Minibinder variants against a Microbacterium glutaredoxin-like domain

The target is a glutaredoxin-like domain from Microbacterium.

Target sequence: MITLTLIGKPDCHLCDVASDVVDAVVAELPDALAEDMEITELSILDNPALYEKYWEKIPVLLIDGELHGHWRISPDRLRDALAEKAAGSSTTAGAGTAAAALAQESAEAQDSPAQD

Starting binder sequence: GRNILGILNFFRYPEAAAFEYYRKKHAALLERARRSGDPRVRREAFRRVWRAIKIENFRSARRLGASREEWEEIARRMRARFEAFYEVVFLAQ

The predicted pose of the binder on its target:
């Protein structure tokens, strides 16, 4: 089981974007992998220890309790990290190029709301 | 162009009907949380249901080849419904 922990707060646009990036990446995964994942969102406003540790860094994404990234979560880096975690139990299978493009498209839309 | 919101389950129906459909679909979790009476338990259970709804609709958008503009609209419209759905599930009398 892979555990994703997203640490943020209410009224945080980057946190909302990060949540959508995580969900978009998870949505492109094979069902077997997605079913073996747990995704938790925590607020620094609900926990003084989280506030002290992360208040300048939100949103923060942890994978199995270890820092993966903060502020802007890269769909490509997240996808690669999840593939690496899964490879410990299966042969590497290339994620479809379409799935990678979809996750990237979602992240670009959230990071750059202005249209060309 | 197409109206992708007219295809996605969370948006193809009027808001109240979509809320009732997903409330029923996740009734076991939501009713257990309702019976606890603890606001933190209710909010946590709701977040789990909300994520499942979001992932279901994101998978549909992926299969439909959603454009950047369509993704922005879907994400925006999902976020706009979060509190309203929570209120329907736990706060309405």
């Amino acid at each position: 089981m892979i555990t994703l922990t997203l640490i943020g707060k209410p009224d945080c646009h980057l946190c909302d974007v990060a949540s959508d990036v995580v969900d978009a990446v998870v949505a492109e995964l094979p069902d077997a992998l997605a079913e073996d994942m747990e995704i938790t969102e925590l607020s620094i406003l609900d926990n003084p220890a989280l506030y002290e540790k992360y208040w300048e860094k939100i949103p923060v994404l942890l994978i199995d309790g270890e820092l993966h990234g903060h502020w802007r979560i890269s769909p490509d880096r997240l996808r690669d990290a999840l593939a690496e975690k899964a490879a410990g139990s299966s042969t590497t299978a290339g994620a479809g190029t379409a799935a990678a493009a979809l996750a990237q498209e979602s992240a670009e839309a959230q990071d750059s709301p202005a249209q060309d | 162009g197409r109206n992708i919101l007219g295809i996605l389950n969370f948006f193809r129906y009027p808001e109240a009907a979509a809320f009732e459909y997903y409330r029923k679909k996740h009734a076991a979790l939501l009713e257990r949380a309702r019976r606890s009476g603890d606001p933190r338990v209710r909010r946590e259970a709701f977040r789990r249901v909300w994520r499942a709804i979001k992932i279901e609709n994101f998978r549909s958008a992926r299969r439909l080849g959603a454009s950047r503009e369509e993704w922005e609209e879907i994400a925006r419209r999902m976020r706009a419904r979060f509190e309203a759905f929570y209120e329907v599930v736990f706060l309405a009398q």

Every structure and effect on binding described here is computed by a predictive model, not measured.

Round 1 makes the substitutions R59H/E72N in the starting binder. R59, on binder helix 2, packs against target A27, hydrogen bonds to its backbone and forms a salt bridge with target D31. E72, on helix 3, has no stable target contact. The prediction places R59H/E72N far below the start, which remains the working design. The variant has no reliable bound pose. Histidine is shorter than arginine and mostly neutral, so losing the salt bridge is a likely cause, though E72N may contribute.

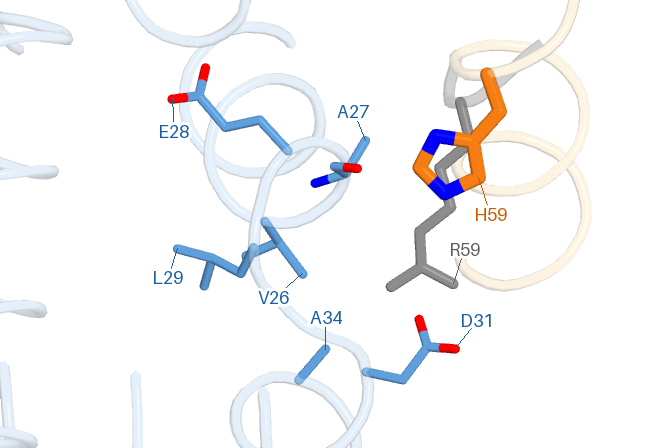
R59H overlaid on the earlier pose near target A27 and D31, with the old side chain gray, the new one orange and target residues blue. These views use one predicted model apiece and draw its polar contacts as dashes; the text goes by what most predictions agree on, which may be fewer bonds.

Round 2 tries I55H/E72T. Binder I55, on helix 2, rests against target D23, V26 and A27, while E72 has no regular partner. According to the prediction, I55H/E72T makes the binder much worse at holding the target. The model cannot place it with confidence. A polar ring probably suits this small, largely nonpolar patch less well than isoleucine does.

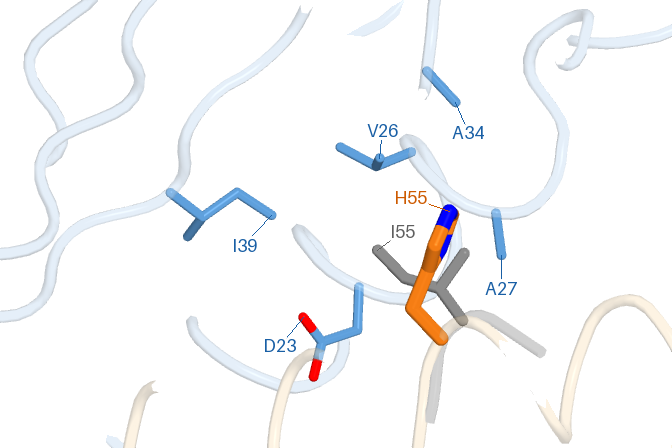
I55H beside target D23, V26 and A27.

Round 3 tries R51Y/I55W. Binder R51, on helix 2, lies against target D23, I39 and E41 and forms salt bridges with the acidic ones. I55 covers the neighboring patch around target V26. With R51Y/I55W, the modelled complex seems far more loosely bound, and no clear arrangement emerges. Tyrosine cannot supply the positive charge, and tryptophan may be too bulky for the isoleucine's space.

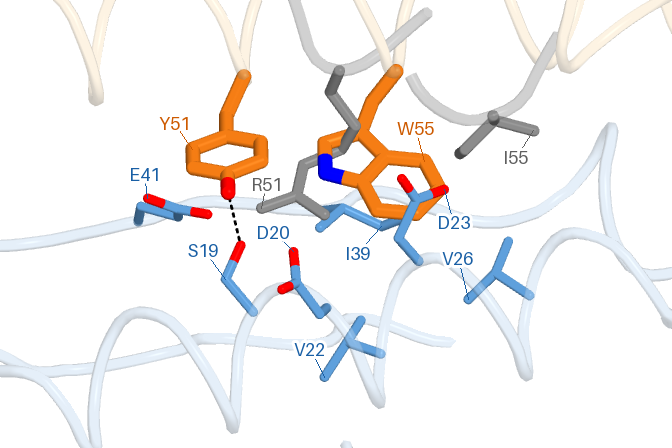
R51Y/I55W with target D23, V26, I39 and E41.

Round 4 tries I55Q/R68E. Binder I55 contacts target D23, V26 and A27, whereas R68, on helix 3, makes no lasting contact. The predicted annotation for I55Q/R68E is strongly affinity-reducing. The pose is too uncertain to read, but this is another poor result involving position 55, which suggests that its compact hydrophobic side chain matters.

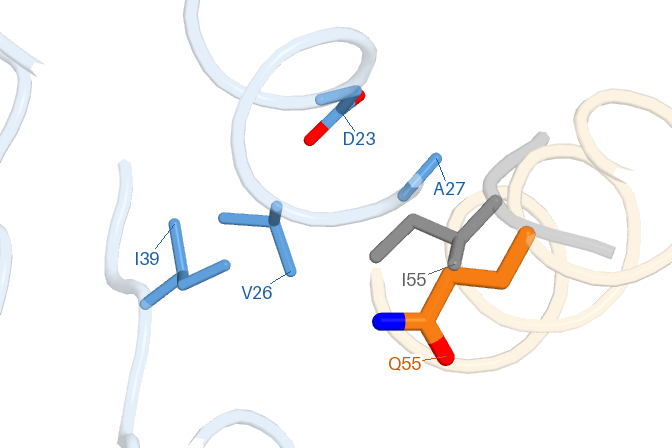
I55Q overlaid on the earlier pose, with target D23, V26 and A27.

Round 5 tries R51K/F58Y. Binder R51 pairs with target D23 and E41, and F58, further along helix 2, lies over target D20, D23 and A24. The call for R51K/F58Y is that predicted binding is sharply down. Both changes are conservative, yet the model finds no dependable pose. Lysine may not span the acids as arginine's broad guanidinium group does, or tyrosine's hydroxyl may lack room.

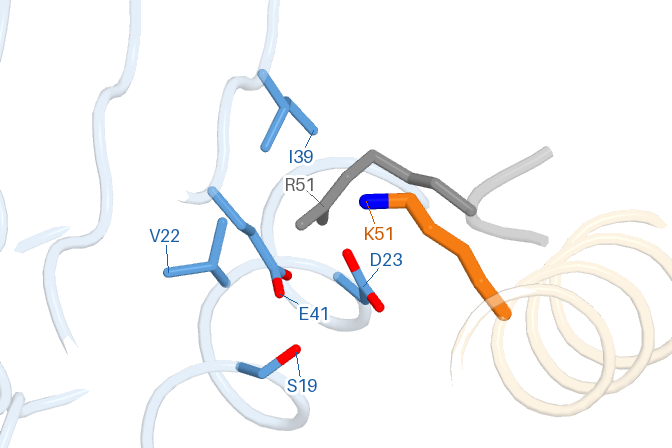
R51K near target D23, I39 and E41.

Round 6 tries R59M/R79H. Binder R59 engages target A27 and D31. Binder R79, on helix 3, leans on target D16 and forms a salt bridge with target D20. The model ranks R59M/R79H far below the working design and leaves its placement unresolved. Each substitution removes a positive charge facing an aspartate, which plausibly loosens helices 2 and 3 from the target together.

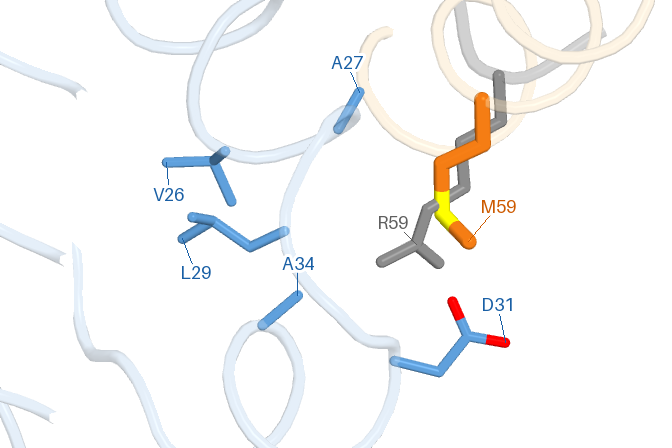
R59M near target A27 and D31.

Round 7 tries R47L/R68E, on binder helices 2 and 3 respectively. Neither arginine touches the target consistently. According to the prediction, R47L/R68E makes the binder much better at holding the target, and the variant becomes the working design. L47 only grazes target E41, and E68 has no stable partner. Elsewhere, binder R79 gains packing against target D20, and binder R59 loses its packing against target A27. These small changes do not explain so large a gain, and neither substitution can be credited alone.

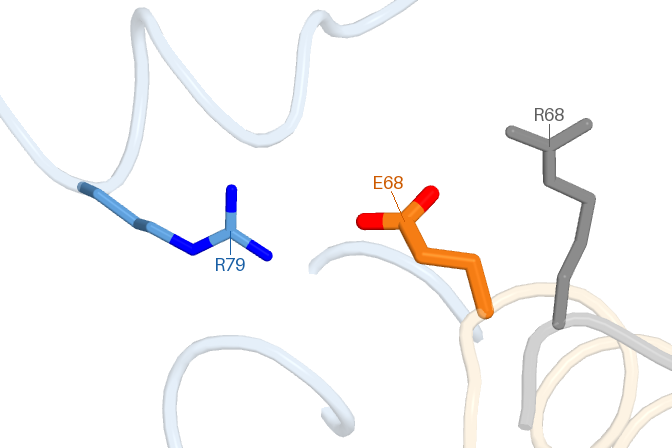
R68E near target R79, with the old binder overlaid on the new pose.

Round 8 tries K54R/A75K. Binder K54, on helix 2, hydrogen bonds to target S19 and forms salt bridges with target D20 and D23. A75, on helix 3, sits against that same D20. With K54R/A75K, the predicted complex seems much more loosely bound. R54 keeps the salt bridges but not the hydrogen bond, and K75 still touches D20. The pose shifts, and packing is lost between binder W71 and target A24 and between binder R79 and target D20. The larger side chains may displace the binder despite their suitable charge.

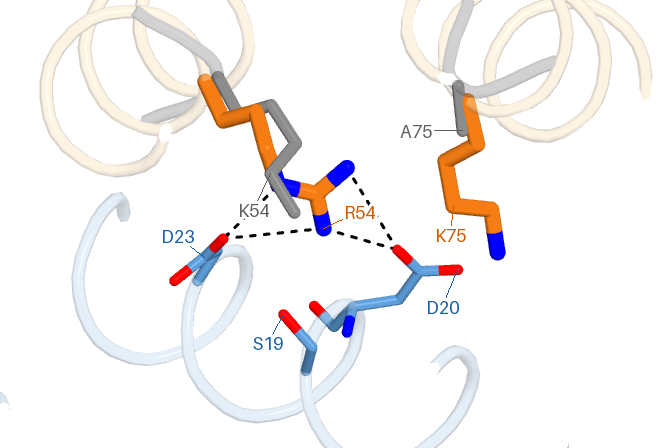
K54R/A75K with target S19, D20 and D23, the old binder overlaid on the new pose.

Round 9 tries I55Y/A75H. Binder I55 meets target D23, V26 and A27, and A75 meets target D20. The computed annotation for I55Y/A75H is strongly affinity-reducing. There is no trustworthy pose to inspect. Both substitutions put rings where smaller aliphatic side chains already reach the target, so crowding is a reasonable guess.

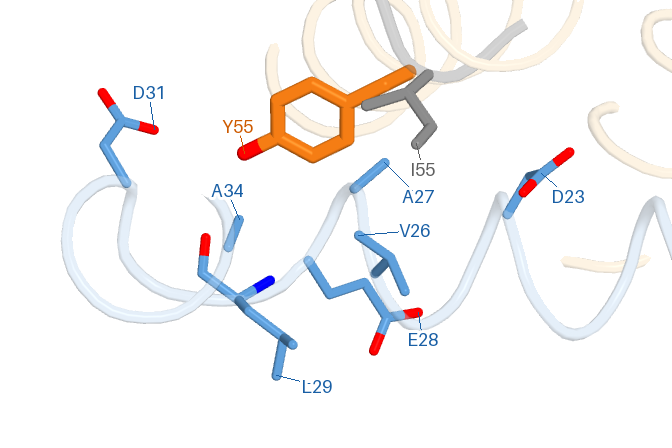
I55Y overlaid on the earlier pose, with target D23, V26 and A27.

Round 10 tries R40K/K54S. Binder R40, on helix 2, rests on target D46, and K54 links target S19, D20 and D23. The call for R40K/K54S is that modelled binding is far down. K40 still touches D46, but S54 offers only a hydrogen bond to D23. New polar contacts from binder R51 to target S19 and from binder R79 to target D16 do not compensate. The likeliest cost is the loss of lysine's reach and charge at position 54.

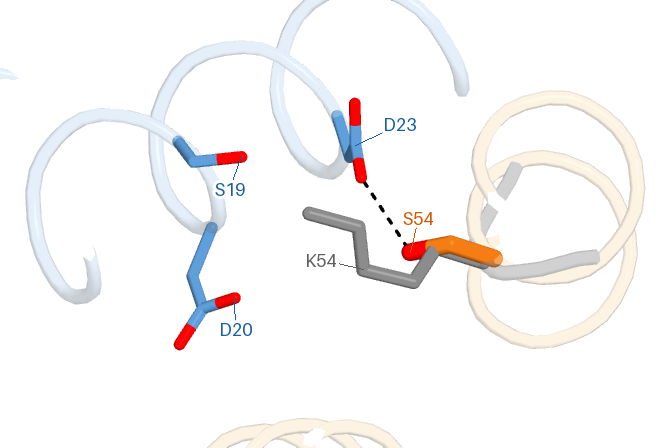
K54S with target S19, D20 and D23.

Round 11 tries L47R/W71M, which returns position 47 to its starting residue. Binder L47 brushes target E41, and W71, on helix 3, lies against target A24. The prediction places L47R/W71M above the working design, and both substitutions are carried forward. M71 keeps the A24 contact, while R47 has no consistent partner. Binder R59 gains a hydrogen bond to the backbone of target A27, and binder R62 gains a salt bridge with target E28, though it also nears the like charge of target R79. Flexible methionine may let the helices settle better, but its effect is not isolated. The leucine from round 7 appears dispensable.

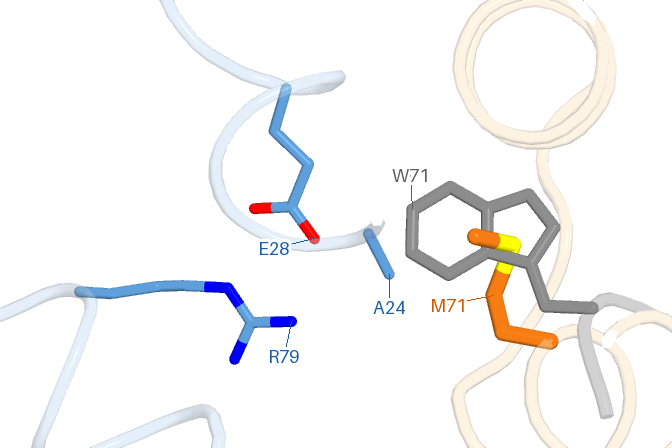
W71M with target A24, E28 and R79.

Round 12 tries R62K/A75H. Binder R62, on helix 2, packs and pairs with target E28 close to target R79, and A75 abuts target D20. According to the prediction, R62K/A75H makes the binder far worse at holding the target. No well-defined pose results. Every enlargement of A75 so far accompanies a large drop, which casts suspicion on the histidine.

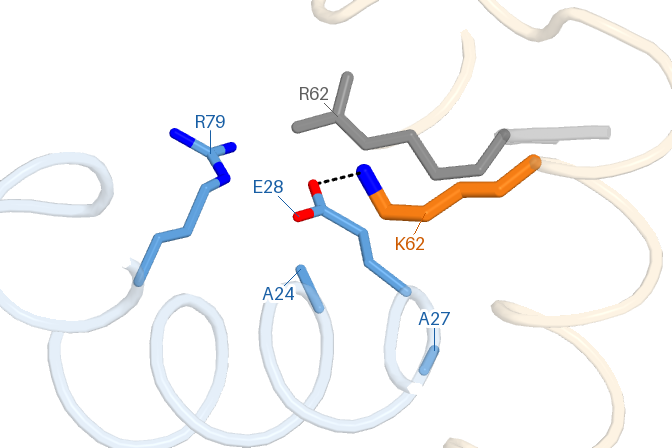
R62K near target E28 and R79.

Round 13 tries A75N/R79S, both on helix 3. Binder A75 touches target D20, and binder R79 lies along target D16 and D20, forming a salt bridge with the latter. With A75N/R79S, the computed complex seems far more loosely bound. N75 hydrogen bonds to D20, but S79 makes no lasting contact. Helix 2 gains contacts around target V26 and A27 and loses some at target S19 and D20. A neutral hydrogen bond is probably a poor exchange for the arginine's charge and packing.

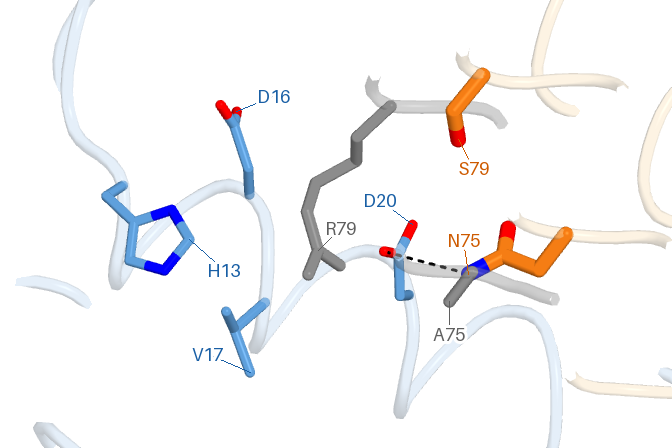
A75N/R79S with target H13, D16, V17 and D20.

Round 14 tries R51H/F58K. In the working design, R51 reaches target S19, D23, I39 and E41, and F58 covers target D20, D23 and A24. The predicted annotation for R51H/F58K is strongly affinity-reducing. The model cannot settle on a pose. Histidine likely gives up the salt bridges, and lysine, although attracted to acids, lacks phenylalanine's flat packing surface.

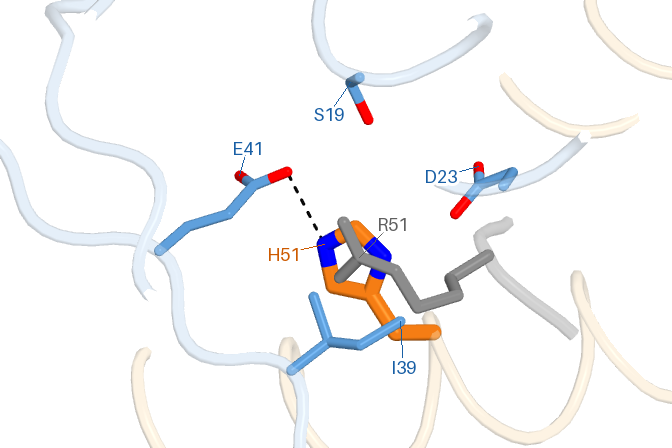
R51H with target S19, D23, I39 and E41.

Round 15 tries R62K/R63L, both on helix 2. Binder R62 pairs with target E28, and R63 makes only glancing contact with target D31. The call for R62K/R63L is that predicted binding is about flat, so the working design is unchanged. K62 keeps the packing and salt bridge with E28 and stays near target R79, while L63 has no regular contact. Either positive side chain seems to serve at position 62, which points further to A75H as the problem in round 12.

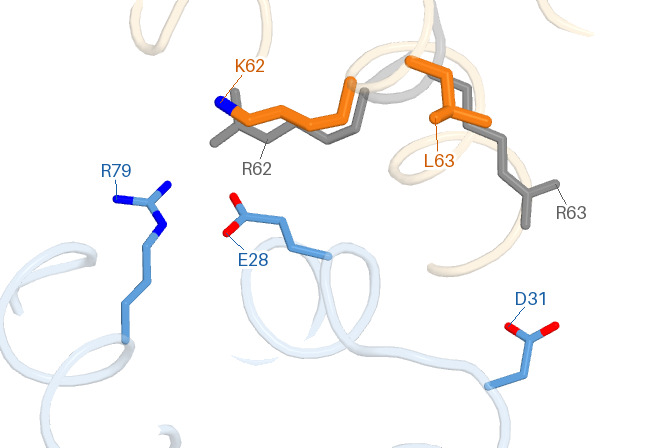
R62K/R63L with target E28, D31 and R79.

Round 16 tries R59W/R62W. Binder R59 bonds to the backbone of target A27 and pairs with target D31, while R62 pairs with target E28. The model puts R59W/R62W far below the working design, with no convincing placement on the target. Tryptophan cannot form salt bridges, and its rigid bulk probably fits this acidic stretch poorly.

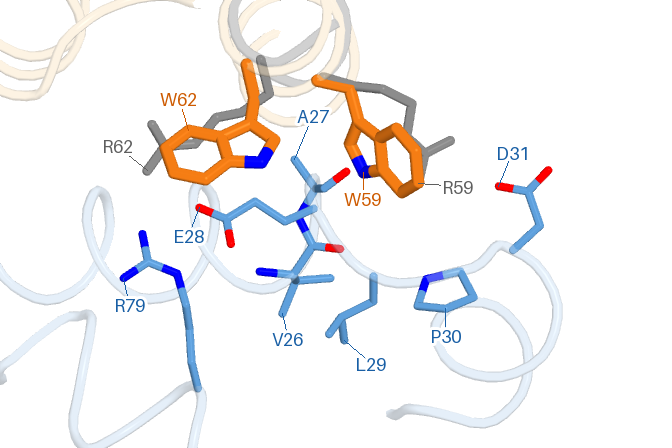
R59W/R62W overlaid on the earlier pose, with target A27, E28 and D31.

Round 17 tries R32A/F82R. Neither R32, on binder helix 1, nor F82, on helix 3, has a stable target contact. According to the prediction, R32A/F82R makes the binder better at holding the target, and both substitutions join the working design. R82 forms a salt bridge with target D16, A32 remains without a partner, and binder R47 now rests against target E41. The added charge pair at the edge of the interface is the likely reason, although a contribution from R32A cannot be excluded.

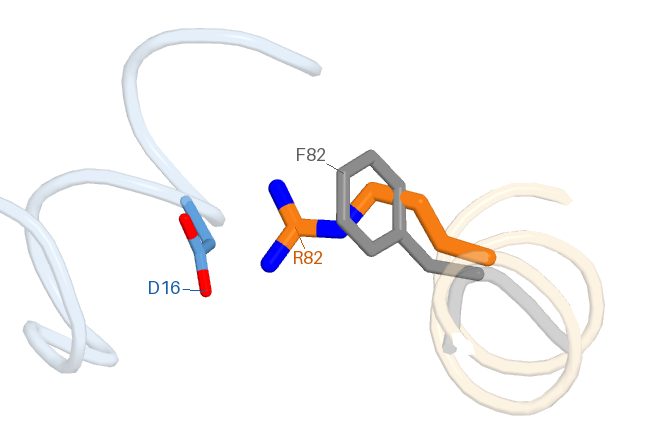
F82R beside target D16.

Round 18 tries I55V/R59M. Binder I55 now sits against target D23 and A27, and R59 holds the A27 backbone and target D31. With I55V/R59M, the modelled complex seems much more loosely bound. V55 keeps A27 but no longer reaches D23. M59 merely skims A27, with neither the hydrogen bond nor the salt bridge. Thinner packing and lost polar contacts may both contribute.

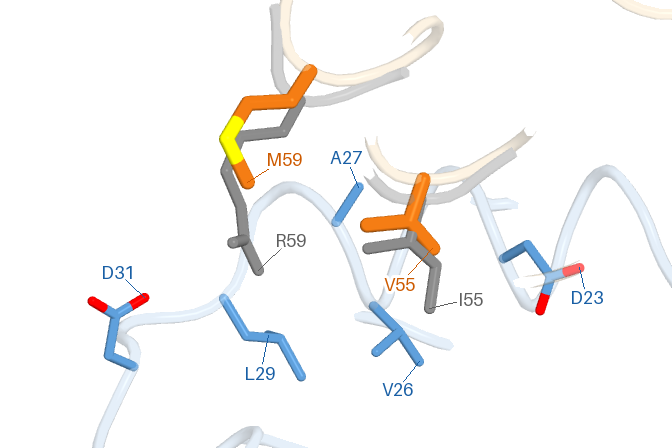
I55V/R59M with target D23, A27 and D31.

Round 19 tries R51E/F58V. Binder R51 forms salt bridges with target D23 and E41, and F58 lies across target D20, D23 and A24. The computed annotation for R51E/F58V is strongly affinity-reducing. The bound arrangement is uncertain. Glutamate would be expected to repel the acids that arginine pairs with, and valine is probably too small to replace the ring.

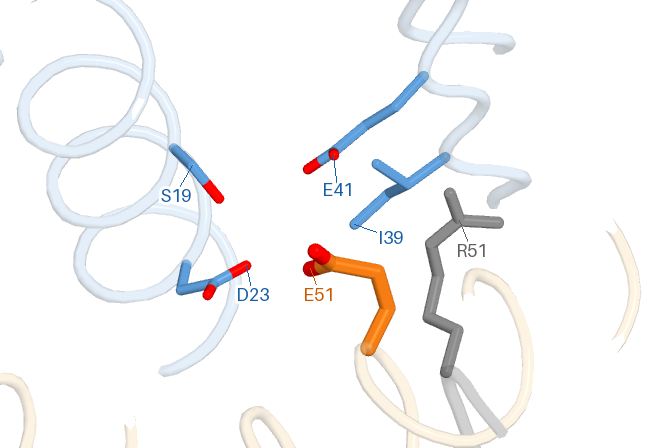
R51E with target D23, I39 and E41.

The best design overall is the working design from round 17, which differs from the start by R32A/R68E/W71M/F82R. It is predicted to bind far better than the start, and its interface is modelled with confidence.

Final binder sequence: GRNILGILNFFRYPEAAAFEYYRKKHAALLEAARRSGDPRVRREAFRRVWRAIKIENFRSARRLGASEEEMEEIARRMRARREAFYEVVFLAQ

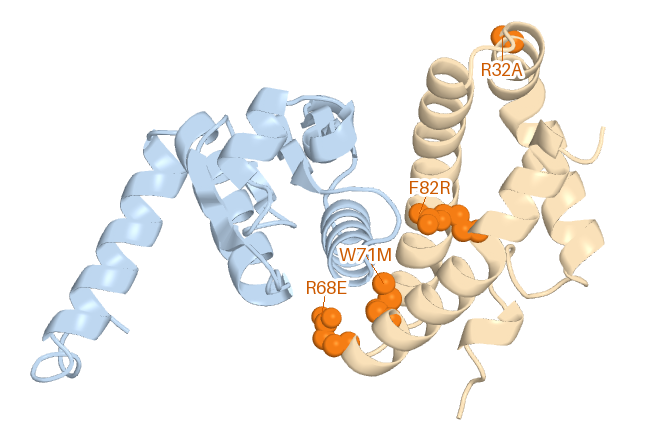
The whole final complex, with the target pale blue, the binder pale orange and the side chains that differ from the start as orange spheres.

The predictions favor a binder that meets this acidic surface with long, positive side chains around a closely fitted hydrophobic center. On helix 2, that means R51 for target D23 and E41, K54 for target S19, D20 and D23, and R59 for target D31 and the A27 backbone. Arginine or lysine appears to serve at position 62 opposite target E28. The center favors binder I55 and F58 over the target helix from D20 to A27.

On helix 3, the predictions favor a small alanine at 75 against target D20, arginine at 79 for target D16 and D20, and arginine at 82 for target D16. The best design also carries M71 and E68, the latter pairing with target R79 in the final model despite lying near target E28. Because substitutions come in pairs, these individual preferences are inferences. The predictions argue against removing or reversing the central positive charges, enlarging A75, or changing the size or polarity of I55 and F58, even by conservative substitutions.